Student: The target is a blue light sensor protein from Alphaproteobacteria, possibly just one domain of it: MLLCRLIYFSRAAIPAGPGALSGDLGRILNASLKNNTRDRITGALIYDRGRFVQVLEGGRSVLNQTYQRIRYDMRHEKVTLTDFCEIPGREFGAWSMAYADAANAGGVGPALIDLEVAPAEVLLEKIRRVTAKGVIAETQEITDRV

The starting minibinder is: MKRKVNRSVAVELRFKNGGRMRLIFPISIPPDATEEELKEIVRRRFPGLMDGLTEFSIYLLKD

Predicted complex (target, then binder):
């Protein structure tokens, strides 16, 4: 299979409210589980201060079809494709979707990345960092008295 | 009045259909929240993700 990678960012169009993405996030994640597992798509979704950044990996045609659905989704706006290329292997192949709220991931900096001008590799590194948080410590956290 | 603190959790889910998800997000919880209380919060927040689970792991991230 010829693998491709697609990266985009957008502005979340979420109704005002505390906790931001509660109902909408659940529906996004549920749709991602169903569609990505069916279509052999893997990837990660980052939410950071009202913006989404997403990487998707899979076959050329299914990524194109998925991106068209994403563009027309009313839960965000100003969807901007930053990268669509062939890749030698998956980087997020463990996940139908890895989700992270980057505000609590200790971010790569608060100003963060200027999404309009950042190279795709800079976005990808942020996605890698944020979605990998806690992997080493995962066996210890629940048993601690905190 | 209940006291709550802001923490980050990591949740890992596996599904009968072969899907896998990892979720990292903030949570506001009592300082003495148990693992089962954390799982219940996640179940209520993402009810659509509770169908077809084969694994459900949760842990608090360090600050």
């Amino acid at each position: 299979m010829l693998l491709c990678r697609l990266i985009y960012f957008s502005r979340a169009a979420i109704p005002a409210g505390p906790g931001a993405l509660s109902g909408d996030l659940g529906r996004i994640l549920n749709a991602s589980l169903k569609n990505n597992t069916r279509d052999r798509i893997t990837g990660a979704l980052i939410y950071d201060r009202g913006r989404f950044v997403q990487v998707l990996e899979g076959g050329r045609s299914v990524l194109n079809q998925t991106y068209q659905r994403i563009r027309y989704d009313m839960r965000h706006e100003k969807v901007t494709l930053t990268d669509f290329c062939e890749i030698p292997g998956r980087e997020f192949g463990a996940w139908s979707m890895a989700y992270a709220d980057a505000a609590n991931a200790g971010g790569v900096g608060p100003a963060l990345i200027d999404l309009e001008v950042a190279p795709a590799e800079v976005l990808l590194e942020k996605i890698r960092r944020v979605t990998a948080k806690g992997v080493i410590a995962e066996t210890q956290e629940i048993t601690d008295r905190v | 009045m209940k006291r709550k603190v802001n923490r980050s959790v990591a949740v890992e889910l596996r599904f009968k259909n072969g899907g896998r998800m990892r979720l990292i997000f903030p949570i506001s919880i009592p300082p003495d929240a148990t693992e089962e209380e954390l799982k219940e919060i996640v179940r209520r927040r993402f009810p659509g993700l509770m169908d077809g689970l084969t694994e459900f792991s949760i842990y608090l991230l360090k600050d």

Tutor: None of these binders has been made or tested, so every structure and binding effect here is a prediction.

Student: The first variant changes the binder's Glu12 to Gln and Leu49 to Phe. What happens?

Tutor: It is expected to bind about as well as the start, which remains the baseline. Gln12 rests against the target's Trp95, as Glu did. In a binder loop, Phe49 keeps leucine's contacts with the target's Leu29 and Asn30 and also reaches Gly26, without apparent benefit.

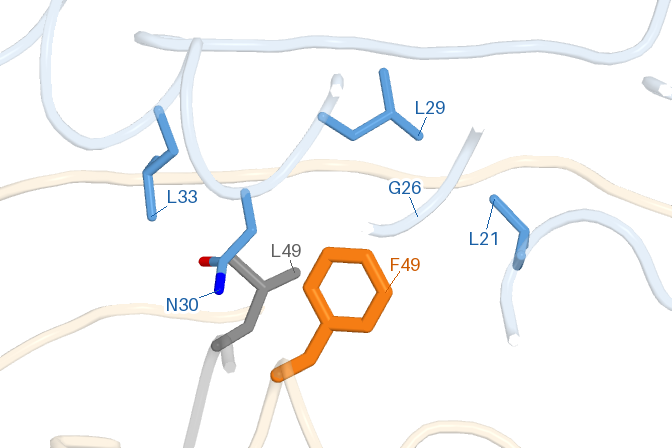
Leu49 to Phe beside target Gly26, Leu29 and Asn30, with the old side chain gray, the new one orange and target residues blue. These views use one predicted model apiece and draw its polar contacts as dashes; the text goes by what most predictions agree on, which may be fewer bonds.

Student: What about Gly48 to Gln, in that same loop?

Tutor: This is expected to be a stronger binder, and it becomes the baseline. Glycine only grazed the target's Asn30. Glutamine lies along the target helix at Gly26, Arg27 and Asn30 and hydrogen-bonds to the backbone of Gly23. Target glycines leave backbone exposed, which probably suits a long side chain with a neutral amide tip.

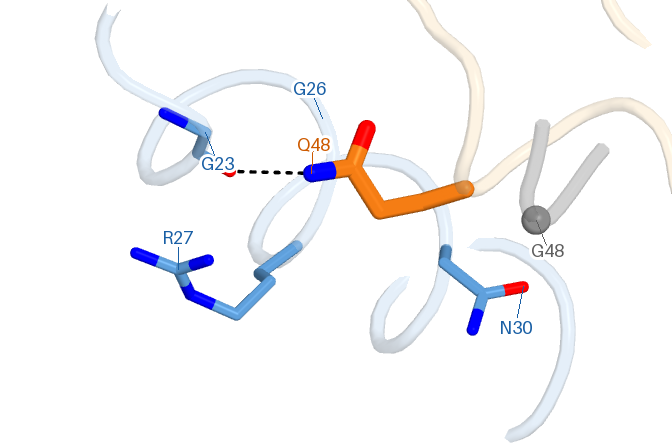
Gly48 to Gln, with target Gly23, Gly26, Arg27 and Asn30.

Student: And Ile24 to Phe with Phe25 to Ile, in the binder's second strand?

Tutor: Predicted binding is essentially unchanged, so neither is kept. Position 24 retains its backbone hydrogen bonds to the target's Tyr99 and Asp101, while the ring trades target Thr131 for Ala105 and Lys133. Ile25 meets target Leu21 and Tyr99, where Phe only brushed Asp101. Backbone pairing may matter more here than hydrophobic shape.

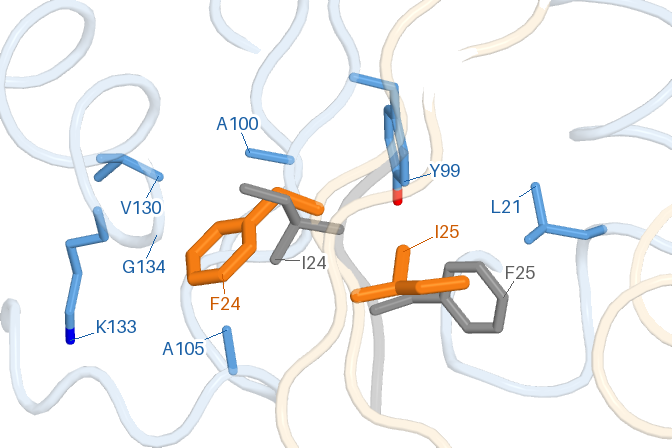
Ile24 to Phe and Phe25 to Ile, with target Leu21, Tyr99, Ala100, Ala105 and Lys133.

Student: Suppose Gln48 goes to Lys?

Tutor: A weaker binder is expected, and Gln stays. Lysine touches only the target's Asn30, losing Gly26, Arg27 and the hydrogen bond to Gly23. Length alone seems insufficient, and the target's Arg27 may repel another positive charge.

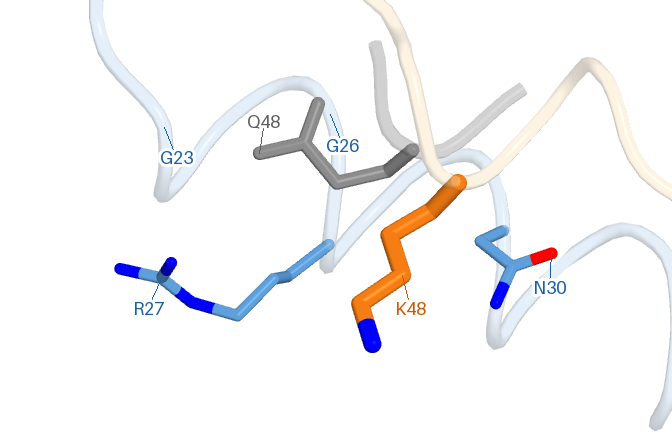
Gln48 to Lys, with target Gly23, Gly26, Arg27 and Asn30.

Student: How does Arg22 to Leu with Tyr59 to Lys fare?

Tutor: The pair is expected to make a stronger binder, and both join Gln48 in the baseline. Leu22, in the second strand, keeps arginine's contacts with the target's Trp95 and Ala98 and its backbone pairing with Met97 and Tyr99, but gives up hydrogen bonds to the backbone of Thr131 and Lys133. In the third strand, Tyr59 had no lasting contact in the previous baseline, whereas Lys59 meets the target's Ala137 and Glu141.

Leucine plausibly suits its nonpolar neighbors, and lysine the nearby acid. But the binder also shifts on the target, and neither substitution can be credited alone.

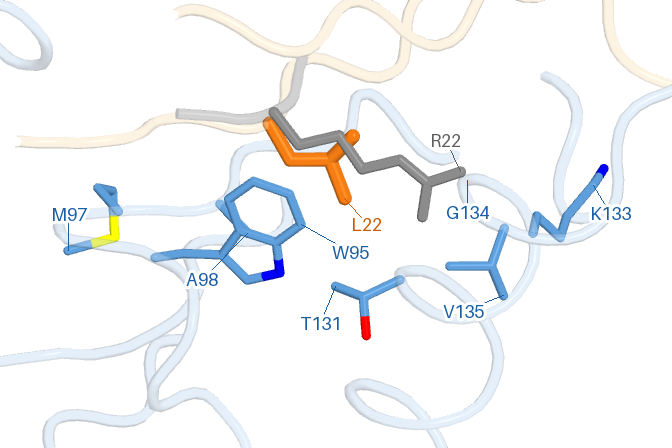
Arg22 to Leu, with target Trp95, Met97, Ala98, Thr131 and Lys133.

Student: What of Phe25 to Tyr with Ser57 to Lys?

Tutor: Binding is expected to stay about level, and the baseline stands. Tyr25 touches the target's Leu21 just as Phe does. In the third strand, Ser57 sits against target Glu141 and Thr143, while Lys keeps only Thr143, so its charge finds no partner.

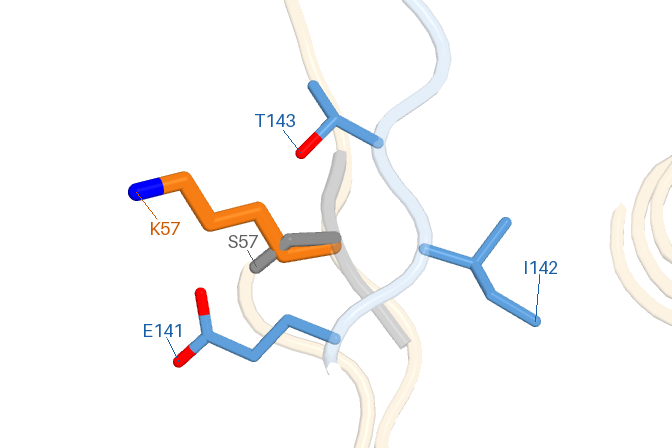
Ser57 to Lys, with target Glu141, Ile142 and Thr143.

Student: And Thr54 to Ser?

Tutor: No real change is predicted, so Thr stays. Either residue pairs with the target's Val146 through backbone hydrogen bonds, which presumably have little need of threonine's methyl group.

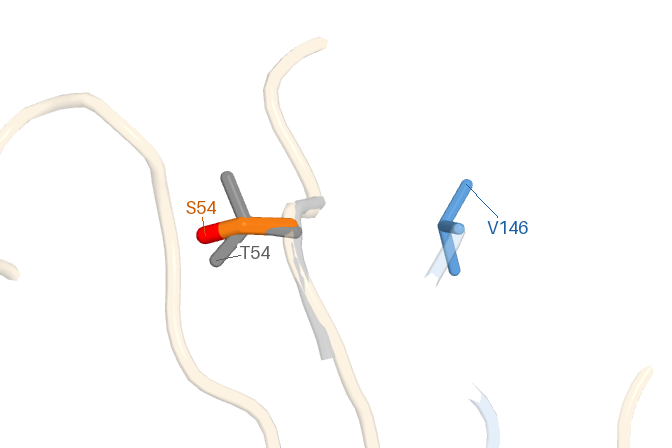
Thr54 to Ser, with target Val146.

Student: What does Met21 to Phe do?

Tutor: That variant is expected to be a weaker binder, and Met is retained. From the second strand, methionine nestles among the target's Leu29, Leu33 and Met97. Phenylalanine keeps those and adds Ser32 and Ser96, but the salt bridge from binder Asp51 to target Lys34 disappears. A rigid ring may fit this hydrophobic patch less comfortably than a flexible chain, despite touching more.

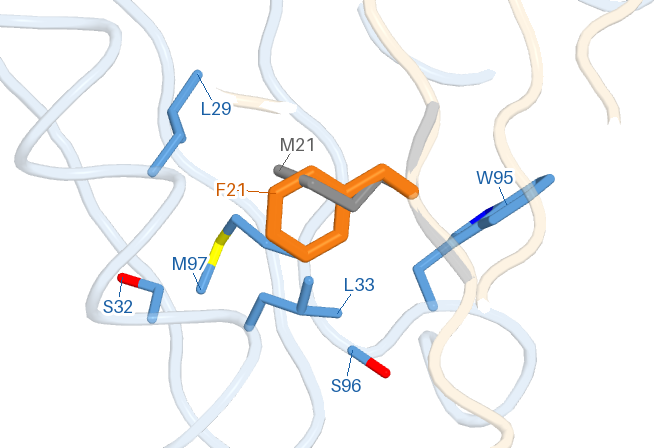
Met21 to Phe, with target Leu29, Ser32, Leu33, Ser96 and Met97.

Student: How about Pro26 to Ala with Ser57 to Lys?

Tutor: The prediction is for a weaker binder, so both are dropped. Pro26, in the second strand, rests on the target's Asp101, whereas Ala meets Asn104 and Ala105 instead. Lys57 hardly reaches target Glu141, and binder Asp51 loses its salt bridge. Since Lys57 was tolerated earlier, I suspect the loss of proline's rigid ring, though that substitution is not isolated.

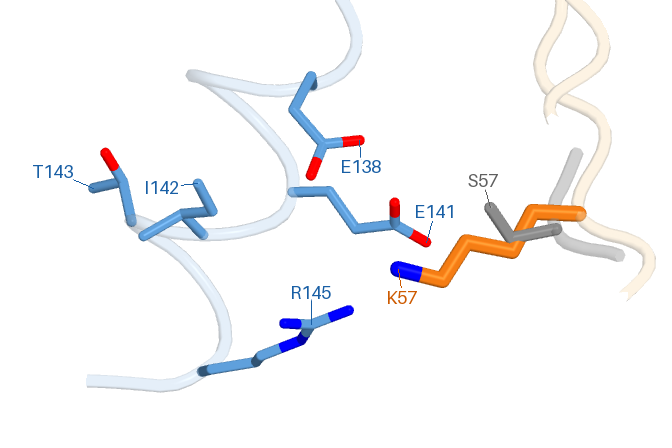
Ser57 to Lys, with target Glu138, Glu141, Thr143 and Arg145.

Student: And Lys2 to Arg with Ser57 to Lys?

Tutor: This is expected to be a comparable binder, and neither is adopted. Position 2 makes no sustained target contact with either side chain. Lys57 again touches the target's Thr143 and lets go of Glu141.

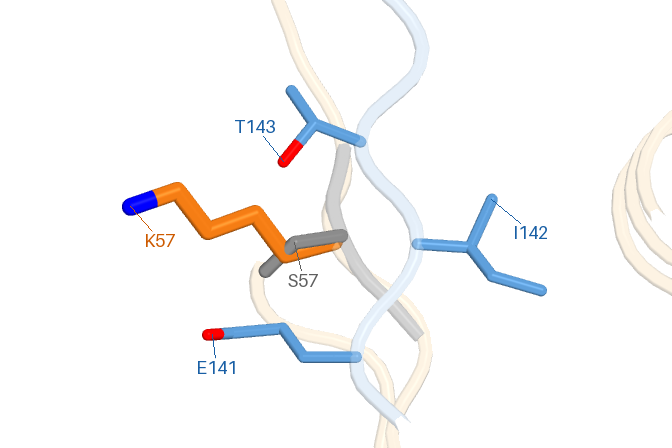
Ser57 to Lys, with target Glu141 and Thr143.

Student: What does Ser57 to Lys do by itself?

Tutor: Predicted strength holds steady, so Ser remains. Here lysine does form a salt bridge with the target's Glu141, while leaving Thr143. That bridge is absent from the other Lys57 variants so far, so it may be too fleeting to help.

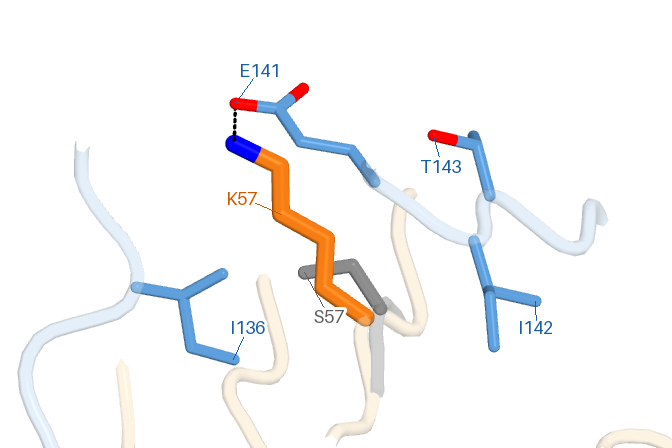
Ser57 to Lys, with target Ile136, Glu141, Ile142 and Thr143.

Student: What about Leu22 to Trp with Pro26 to Lys?

Tutor: It is expected to be a much weaker binder, and the baseline is kept. Trp22 preserves leucine's contacts and extends to the target's Thr131 and Gly134, while Lys26 leaves target Asp101 for Asn104. The binder shifts, its Ala10 losing target Gly134 and its helix residues Glu35 and Lys39 losing target Ile142. The bulky indole may wedge the partners apart, but removing proline could also contribute.

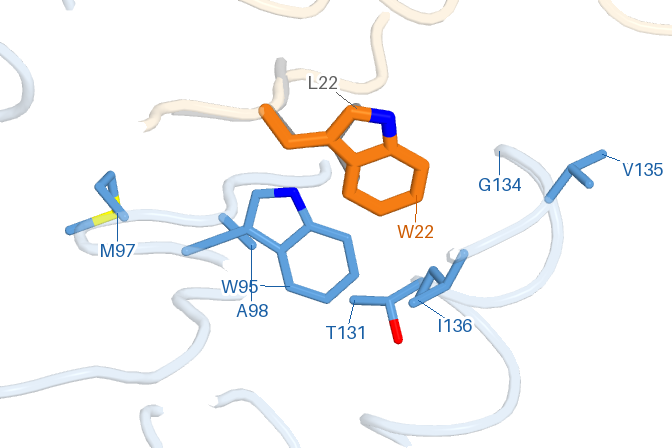
Leu22 to Trp, with target Trp95, Ala98, Thr131 and Gly134.

Student: And Phe25 to Tyr alone?

Tutor: It is expected to be neither stronger nor weaker, so Phe stays. Both rings lean on the target's Leu21, and the added hydroxyl gains no hydrogen bond to the target.

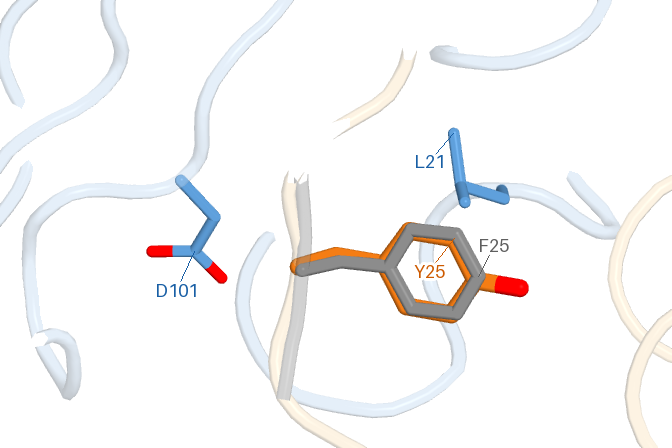
Phe25 to Tyr, with target Leu21 and Asp101.

Student: What happens with Phe15 to Tyr, in the first strand?

Tutor: The baseline and this variant are expected to bind similarly, and Phe is kept. Either ring covers the target's Leu33, which suggests that the aromatic surface is what counts. Binder Asn17 slips off target Thr37 without evident cost.

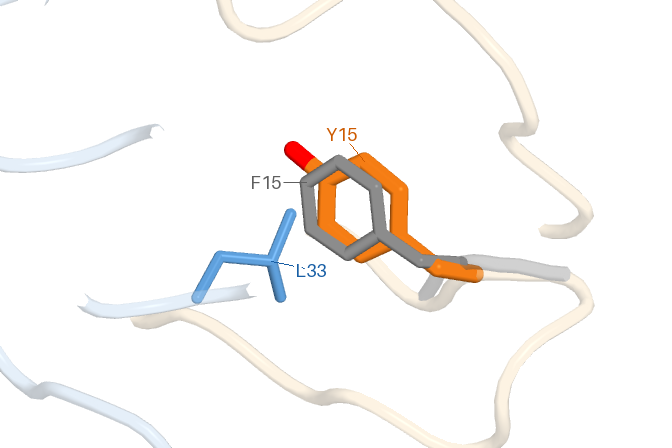
Phe15 to Tyr, with target Leu33.

Student: And Phe15 to Tyr together with Ser57 to Lys?

Tutor: Together they leave predicted binding much as it was, and neither is carried forward. Tyr15 still covers the target's Leu33, while Lys57 gives up serine's contacts and merely skims target Ile142.

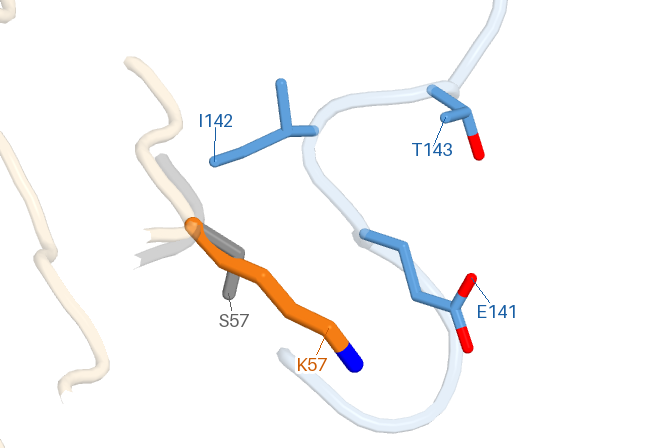
Ser57 to Lys, with target Glu141, Ile142 and Thr143.

Student: How does Glu12 to Tyr with Phe56 to Met turn out?

Tutor: A binder of similar strength is expected, so the baseline holds. Tyr12 stays against the target's Trp95 and adds contact with Gly134, including a hydrogen bond to its backbone. Met56 loses phenylalanine's backbone pairing with target Asp144 and its contacts with Asp144 and Val146. A gain and a loss may cancel, but the contacts cannot settle that.

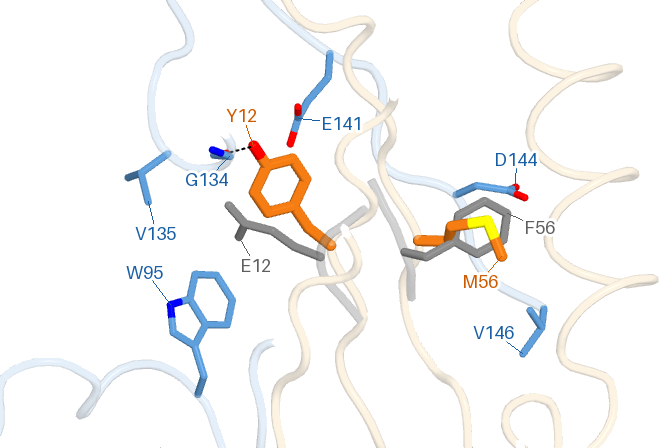
Glu12 to Tyr and Phe56 to Met, with target Trp95, Gly134, Asp144 and Val146.

Student: Which design comes out best overall?

Tutor: The one carrying Gly48 to Gln, Arg22 to Leu and Tyr59 to Lys. It has a confidently modelled interface and is expected to be a much stronger binder than the start: MKRKVNRSVAVELRFKNGGRMLLIFPISIPPDATEEELKEIVRRRFPQLMDGLTEFSIKLLKD

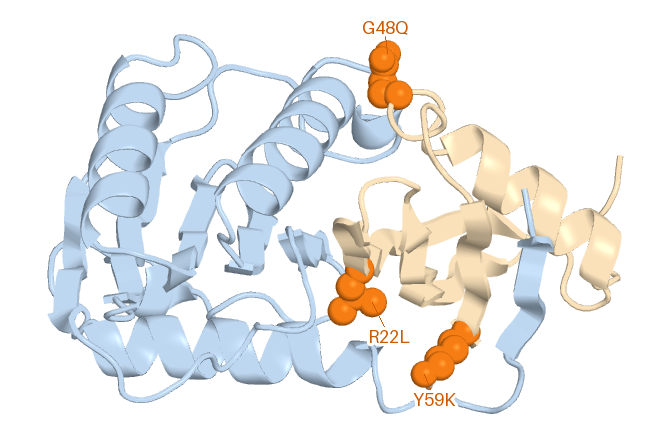
The final complex, with the target pale blue, the binder pale orange and side chains that differ from the start as orange spheres.

Student: So what does this target want from a binder?

Tutor: The predictions favor pairing with two stretches of target backbone. Binder Arg20, Leu22 and Ile24 run along the target from Ser96 to Asp101, while binder Thr54, Phe56, Ile58 and Leu60 pair with its tail, from Glu138 to Val146.

For side chains, they favor flexible, hydrophobic Met21 against the target's Leu29, Leu33 and Met97, an aromatic ring at binder position 15, and neutral, polar Gln48 beside target Gly26 and Arg27. They also favor medium-sized Leu22 by target Trp95 together with Lys59 near target Glu141, and probably retaining Pro26. Binder positions 12, 25, 54 and 57 appear tolerant of the substitutions tried.

They argue against Phe at binder position 21, Lys at 48, Trp22 combined with Lys26, and Ala26 combined with Lys57. An extra contact or salt bridge does not by itself mean stronger predicted binding.